Biochemist: Which surface does our 68-residue minibinder cover on this Nudix hydrolase domain-containing protein from Enterovirga?

The target is: MGKRRDGGPRKQVAALPLARDPSGALRVLMITSRETKRFIVPKGWPVKGEEDHSSAAIEAREEAGLVGWAHPKPIGSYLAWRRGKDHFELLRVRVFIFHVEGHLPTWKEKGERAIAWLTTDDAADLIDEPGLADIVLNLPRRLPKAWRSRSHVIPSILDVAGGHPMIA

The starting binder is: MLAEYLAEIIKNTNDVKILNDIASIFESIMDSALKKYGKSNSPLYKLARYEYKRGHYALSEKFDELEE

Computed backbone of the complex, before any changes:
């Protein structure tokens, strides 16, 4: 196996915020991309001097106004394309489950993106990137099995409510 | 059709510039469909999205192979 060369996918990091709705169903907080309004999760470049999961938490705060922490072990990755000036750039996005503790009243990108809590089925259906849709659709099988016995890791949506709608 | 045709090219090259050019084709198709139809029940939007997802999947498999 040789070294990777220029032109391979560049790394980004993403936060996947989870909560349980009143029925007990798992929900993901989704945002829209600014230009094409595609449903995505908060994501961005790794921050210099930060671990990848910490960078994902920064994106959750800046793009969605979330307070909390990202789990250090990624749950998966997916490929996405980013619009550059003259070309699309291929990215590999490493995904970290994000534990929501609260919501900010204002944040960097407030008003620039729609934000909603979707069931995993609805989110997977709306996501254009097949790898992200697969991660979301298969969350029960992908989540660490210890999380079933430690339900405090995935909060009730009622406990971490923001102004963001639950879209059924 | 298009994704199937391009999937064959994807399988037969390790040239990342060519693979990125193919990605640009799929992104352009999806962008055009979104602009023209939005996220409607239009059969043409659904077809474009279907082709996009297939091409994206083929690229994902290729890049997973290259990273091994």
């Amino acid at each position: 196996m040789g070294k990777r060369r220029d032109g391979g996918p560049r790394k980004q990091v993403a936060a996947l915020p989870l909560a349980r709705d009143p029925s007990g169903a798992l929900r993901v907080l989704m945002i829209t991309s600014r230009e094409t309004k595609r449903f995505i999760v908060p994501k961005g470049w790794p921050v210099k001097g930060e671990e990848d999961h910490s960078s994902a938490a920064i994106e959750a705060r800046e793009e969605a106004g979330l307070v909390g922490w990202a789990h250090p072990k990624p749950i998966g990755s997916y490929l996405a394309w980013r619009r550059g000036k003259d070309h699309f750039e291929l990215l590999r996005v490493r995904v970290f489950i994000f534990h929501v503790e609260g919501h900010l009243p204002t944040w960097k990108e407030k008003g620039e993106r729609a934000i909603a809590w979707l069931t995993t089925d609805d989110a997977a259906d709306l996501i254009d990137e097949p790898g992200l849709a697969d991660i979301v659709l298969n969350l029960p099988r992908r989540l660490p099995k210890a999380w079933r016995s430690r339900s405090h890791v995935i909060p009730s949506i009622l406990d971490v409510a923001g102004g963001h709608p639950m879209i059924a | 059709m298009l994704a199937e045709y391009l999937a064959e090219i994807i399988k037969n090259t390790n040239d990342v510039k060519i693979l990125n050019d193919i990605a640009s084709i799929f992104e352009s198709i999806m962008d055009s469909a979104l602009k023209k139809y939005g996220k409607s029940n239009s059969p043409l939007y659904k077809l474009a999205r279907y082709e996009y997802k297939r091409g994206h999947y083929a690229l994902s498999e290729k890049f997973d192979e290259l990273e091994e």

Structural biologist: Its second and third helices cover hydrophobic strand residues, the target's L79, W81, F88 and L90, bordered by R38, R83, R92 and loops around G7 and D128. Every effect I describe rests on a model's rating of a predicted interface, so structures and outcomes alike are computed, not measured.

Biochemist: Each candidate is compared with its parent, the best design so far. What does F63M do?

Structural biologist: F63, in helix 3, rests on target L79 and L90. The change is predicted to weaken binding. No reliable placement emerges, but flexible methionine may cover that patch less well than a ring.

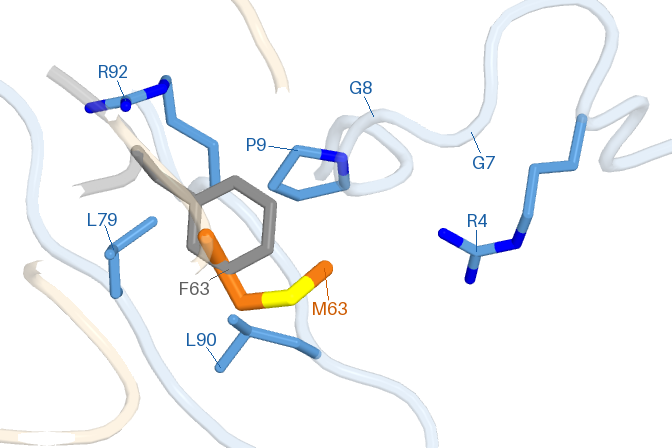
F63M near target L79 and L90, with the old side chain gray, the new one orange and target residues blue. Throughout, dashed lines are the polar contacts of just the one model drawn; the text counts only contacts that most of the models share.

Biochemist: And V16I/D31N?

Structural biologist: In helix 2, V16 touches target G7, while D31 pairs with target R38 and R83. The modelled interface deteriorates, leaving the pose uncertain. Losing the negative charge could be responsible, though neither change is isolated.

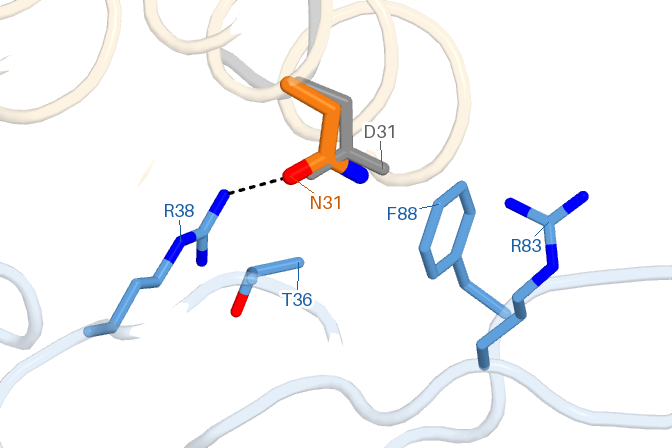
D31N beside target R38 and R83.

Biochemist: What about Y52L?

Structural biologist: Y52, in helix 3, lies against target D128. This candidate is far less likely to bind, by the model. Its contacts are unresolved; perhaps leucine cannot fill the ring's space.

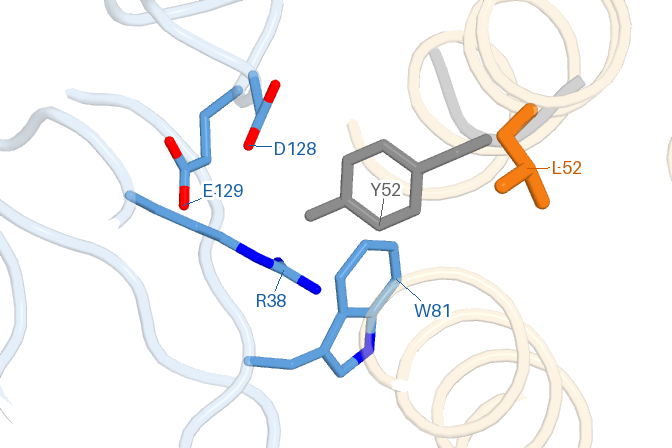
Y52L laid onto the parent's pose, near target R38 and D128.

Biochemist: How does M30E fare?

Structural biologist: M30, in helix 2, leans on target R38. Predicted binding weakens greatly, with no dependable pose. Glutamate might seem a natural partner for arginine, but nearby target D128 may repel it.

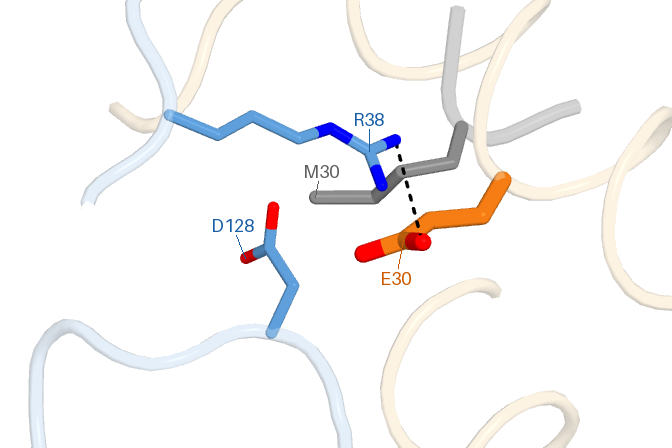
M30E with target R38 and D128.

Biochemist: What happens with R49Q/F63Y/E68R?

Structural biologist: R49, in helix 3, hydrogen-bonds to the target backbone at D125 and I127 and pairs with D128. F63 covers target L79 and L90, while terminal E68 has no steady partner. The modelled interface deteriorates sharply and lacks a clear arrangement. I suspect the loss of arginine's bonds, though the other changes could contribute.

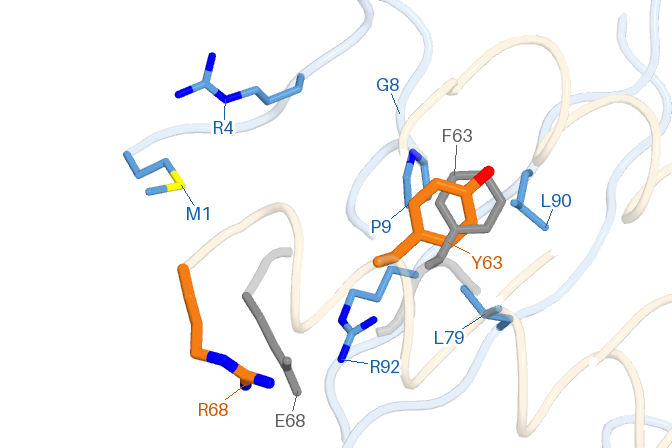
F63Y/E68R with target L79, L90 and R92.

Biochemist: And L59Y?

Structural biologist: L59, in helix 3, sits against target W81. By the model, binding becomes less likely. The tyrosine cannot be placed reliably, but it may be too bulky beside the tryptophan.

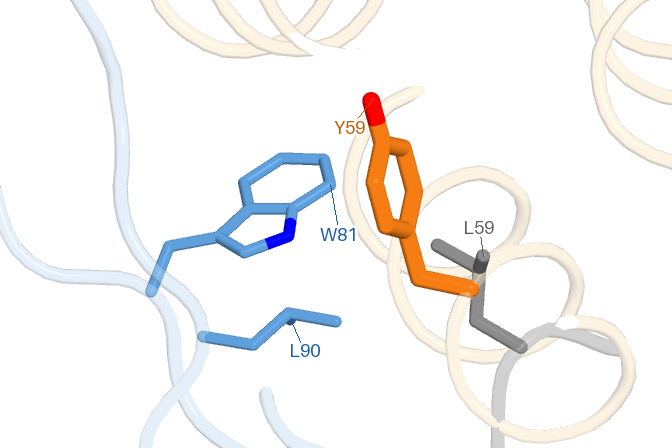
L59Y near target W81 and L90.

Biochemist: What does N20F/K39D do?

Structural biologist: Both original residues hydrogen-bond to target backbone, N20 from helix 2 to G7, and K39 from a loop to K37. The pair is predicted to weaken binding severely. The pose is uncertain, but neither new side chain can donate a hydrogen bond, which may matter.

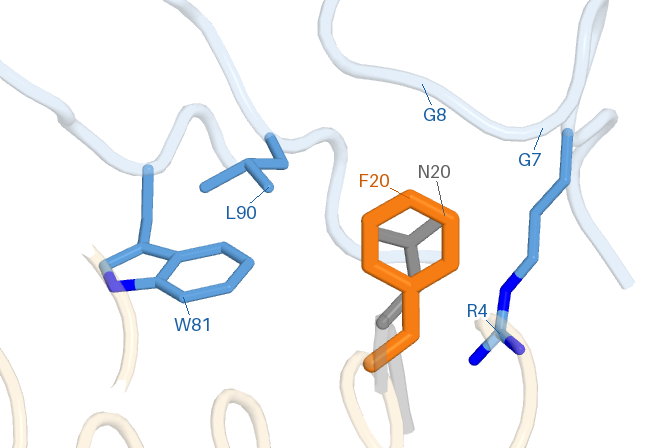
N20F near target G7, W81 and L90.

Biochemist: How about M30Y?

Structural biologist: The parent's methionine contacts target R38. The modelled interface improves greatly, and this candidate becomes the parent. Y30 retains that contact, adds packing against target D128 and hydrogen-bonds to it. A neutral ring tipped with a hydroxyl seems well suited to these oppositely charged neighbours.

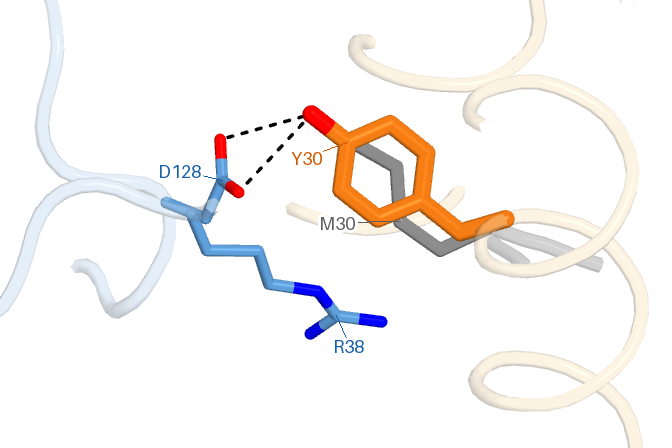
M30Y with target R38 and D128.

Biochemist: And V16A/K53R?

Structural biologist: V16 meets target G7, and K53, in helix 3, just grazes target D128 and P130. The model makes this candidate much less likely to bind and offers no trustworthy pose. Alanine may be too short to reach the target loop, but its effect is not isolated.

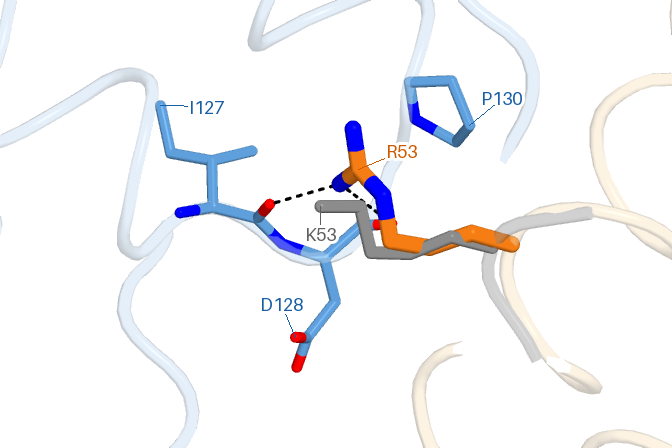
K53R near target I127, D128 and P130.

Biochemist: What comes of E27D/D31S?

Structural biologist: E27, in helix 2, pairs with target R38 and lies across W81 and F88; D31 also faces the target's arginines. The modelled interface deteriorates badly, with no settled placement. Shortening one acid and removing the other plausibly disrupts their salt bridges.

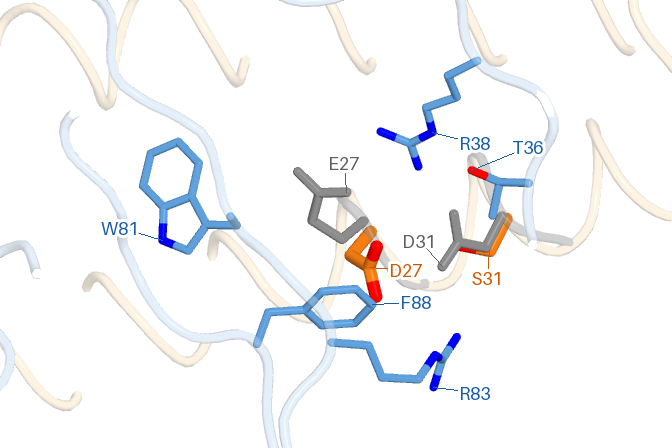
E27D/D31S laid onto the parent's pose, near target R38, W81, R83 and F88.

Biochemist: What about S28N/Y30F/Y52F?

Structural biologist: S28, in helix 2, skims target F88. Both tyrosines touch target D128, with Y30 hydrogen-bonding to it and Y52 to target R38. These changes are predicted to weaken binding. N28 now packs against F88 and both rings keep their packing, but the two hydrogen bonds vanish, suggesting that the hydroxyls matter.

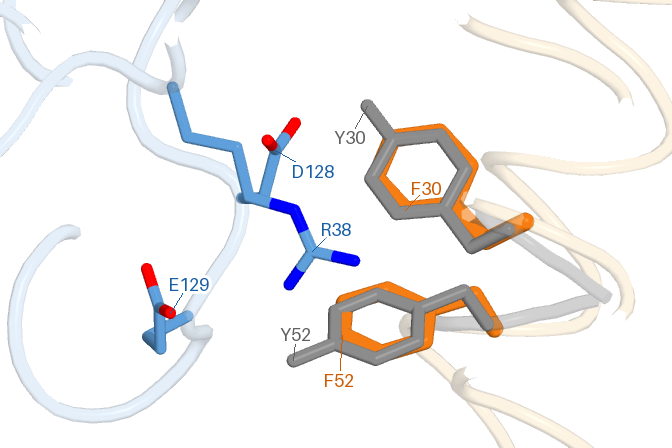
Y30F/Y52F with target R38, D128 and E129.

Biochemist: And V16M/D64N?

Structural biologist: V16 contacts target G7, and D64, in helix 3, forms a salt bridge with target R92. This candidate is more likely to bind, by the model, so both changes carry forward. M16 still touches G7, while N64 hydrogen-bonds to R92. These contacts do not readily explain the gain.

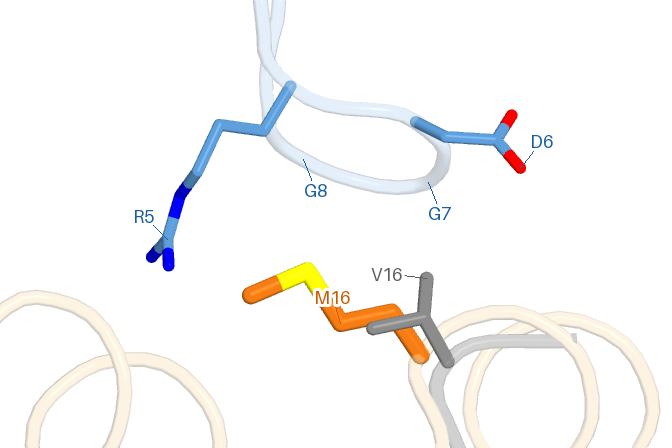
V16M beside target R5, D6, G7 and G8.

Biochemist: How does A23G/D31E/R49K fare?

Structural biologist: A23, in helix 2, touches target W81, D31 pairs with target R83, and R49 grips the target from D125 to D128. The modelled interface deteriorates. E31 keeps the salt bridge, but G23 only brushes W81, and K49 scarcely reaches D125. Binder K39 picks up target L126 and D128, while binder L34 and Y52 lose contacts with target R38. Lysine probably cannot reproduce arginine's several bonds, though the blame may be shared.

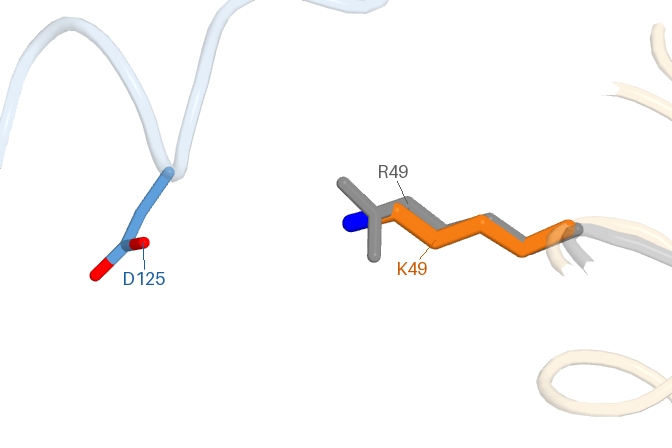
R49K near target D125, with the old binder laid onto the new pose.

Biochemist: What does E27P/R49L do?

Structural biologist: E27 engages target R38, W81 and F88, and R49 holds the target stretch ending at D128. Binding becomes far less likely, by the model, and no pose is convincing. Proline may distort helix 2, and neither replacement can form a salt bridge.

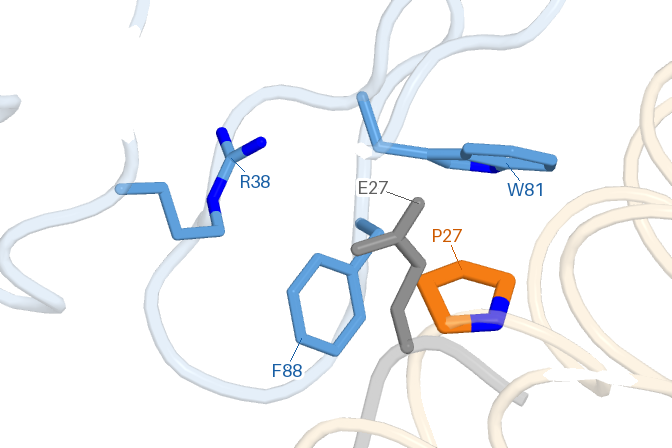
E27P near target R38, W81 and F88.

Biochemist: And A23G/K53R/S60T?

Structural biologist: A23 rests on target W81, K53 hardly reaches target D128 and P130, and S60, in helix 3, meets target L79. The combination is predicted to strengthen binding and becomes the parent. R53 hydrogen-bonds to the target backbone at I127 and D128, and T60 stays on L79. G23 barely meets W81, but binder N20 gains a backbone hydrogen bond with it, and binder K17 reaches target D6. The new bonds may help, although K53R and A23G each also appear in a rejected candidate, so neither earns sole credit.

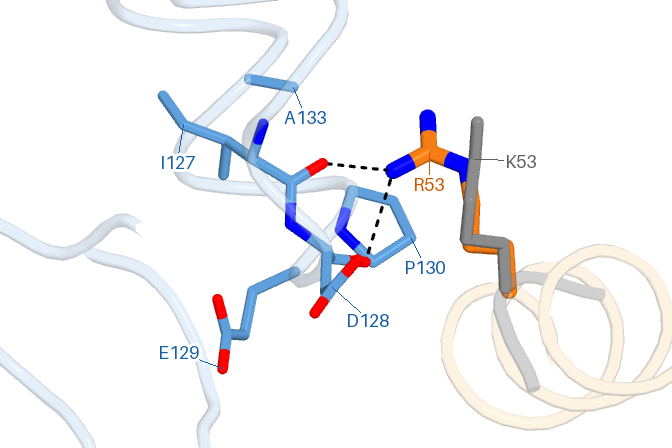
K53R with target I127, D128 and P130.

Biochemist: What happens with M16Y/G23V?

Structural biologist: M16 now lies along target R5, G7 and G8, with G23 at the edge of target W81. The modelled interface deteriorates markedly. Y16 loses R5, and V23 presses against target W81 and F88. Binder N20 loses its hydrogen bonds to W81, and binder K17 leaves target D6. The added bulk may displace neighbouring contacts.

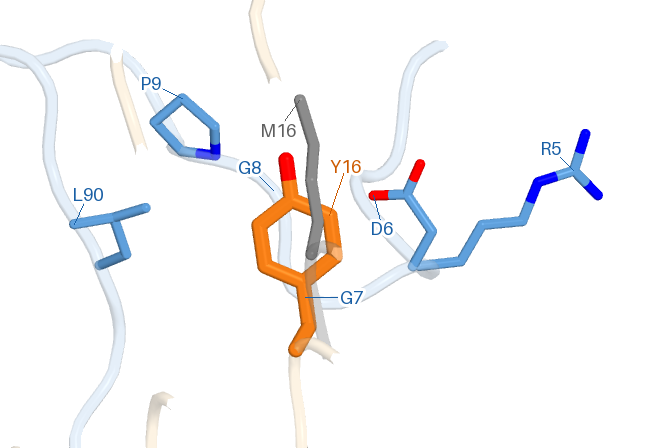
M16Y beside target R5, G7 and G8.

Biochemist: How about M16K/E27Q/Y30M?

Structural biologist: M16 lines the target's G7 loop, E27 pairs with target R38, and Y30 spans target R38 and D128. Predicted binding weakens greatly. K16 gains a salt bridge to target D6, but Q27 keeps only its packing on the aromatics, and M30 merely touches D128. Binder Y52 also loses its bond to R38. Dismantling the network around that arginine probably outweighs the new pairing.

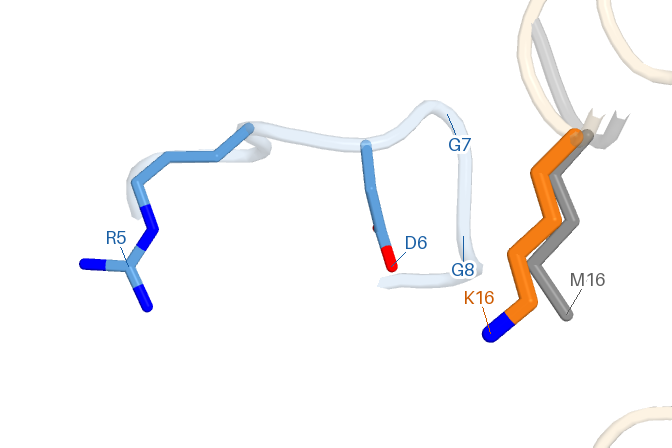
M16K beside target D6 and G7.

Biochemist: And M16V/E27Q/Y52D?

Structural biologist: M16 follows the same loop, E27 and Y52 both bond to target R38, and Y52 also rests on target D128. This candidate is much less likely to bind, by the model. Its placement is unclear, but it may lose both bonds to R38 while bringing an acid close to D128.

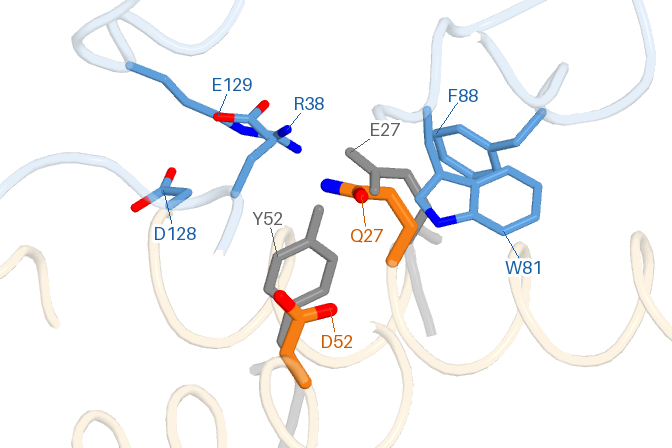
E27Q/Y52D with target R38, W81 and D128.

Biochemist: Which design comes out best overall?

Structural biologist: The one carrying V16M/A23G/M30Y/K53R/S60T/D64N. Its interface is confidently predicted, and by the model it is far more likely to bind than the starting binder.

Its sequence is: MLAEYLAEIIKNTNDMKILNDIGSIFESIYDSALKKYGKSNSPLYKLARYEYRRGHYALTEKFNELEE

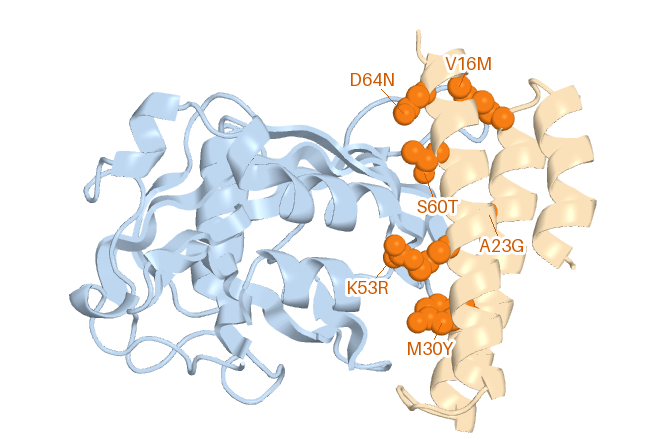
The final complex, with the target pale blue, the binder pale orange and side chains that differ from the start as orange spheres.

Biochemist: So what does this target want from a binder?

Structural biologist: The predictions favor a polar network around target R38 and D128, supplied by binder E27, Y30 and Y52, with Y30 the clearest single gain. They also favor binder arginines at 49 and 53 for bonding to target backbone, and an acid at 31 facing target R83, although that evidence comes from combined changes.

On the hydrophobic strands, the preferred binder keeps L59 against target W81 and F63 against target L79 and L90. Binder H56 also contacts this patch but is never varied. Flexible methionine at binder position 16, hydrogen-bonding asparagine at 20 and a small residue at 23 appear to suit the target's G7 loop and W81, while position 64 can meet target R92 without a charge.

The predictions argue against acids near target D128, stripping the binder's tyrosine hydroxyls, shortening or neutralizing its E27, and crowding target W81.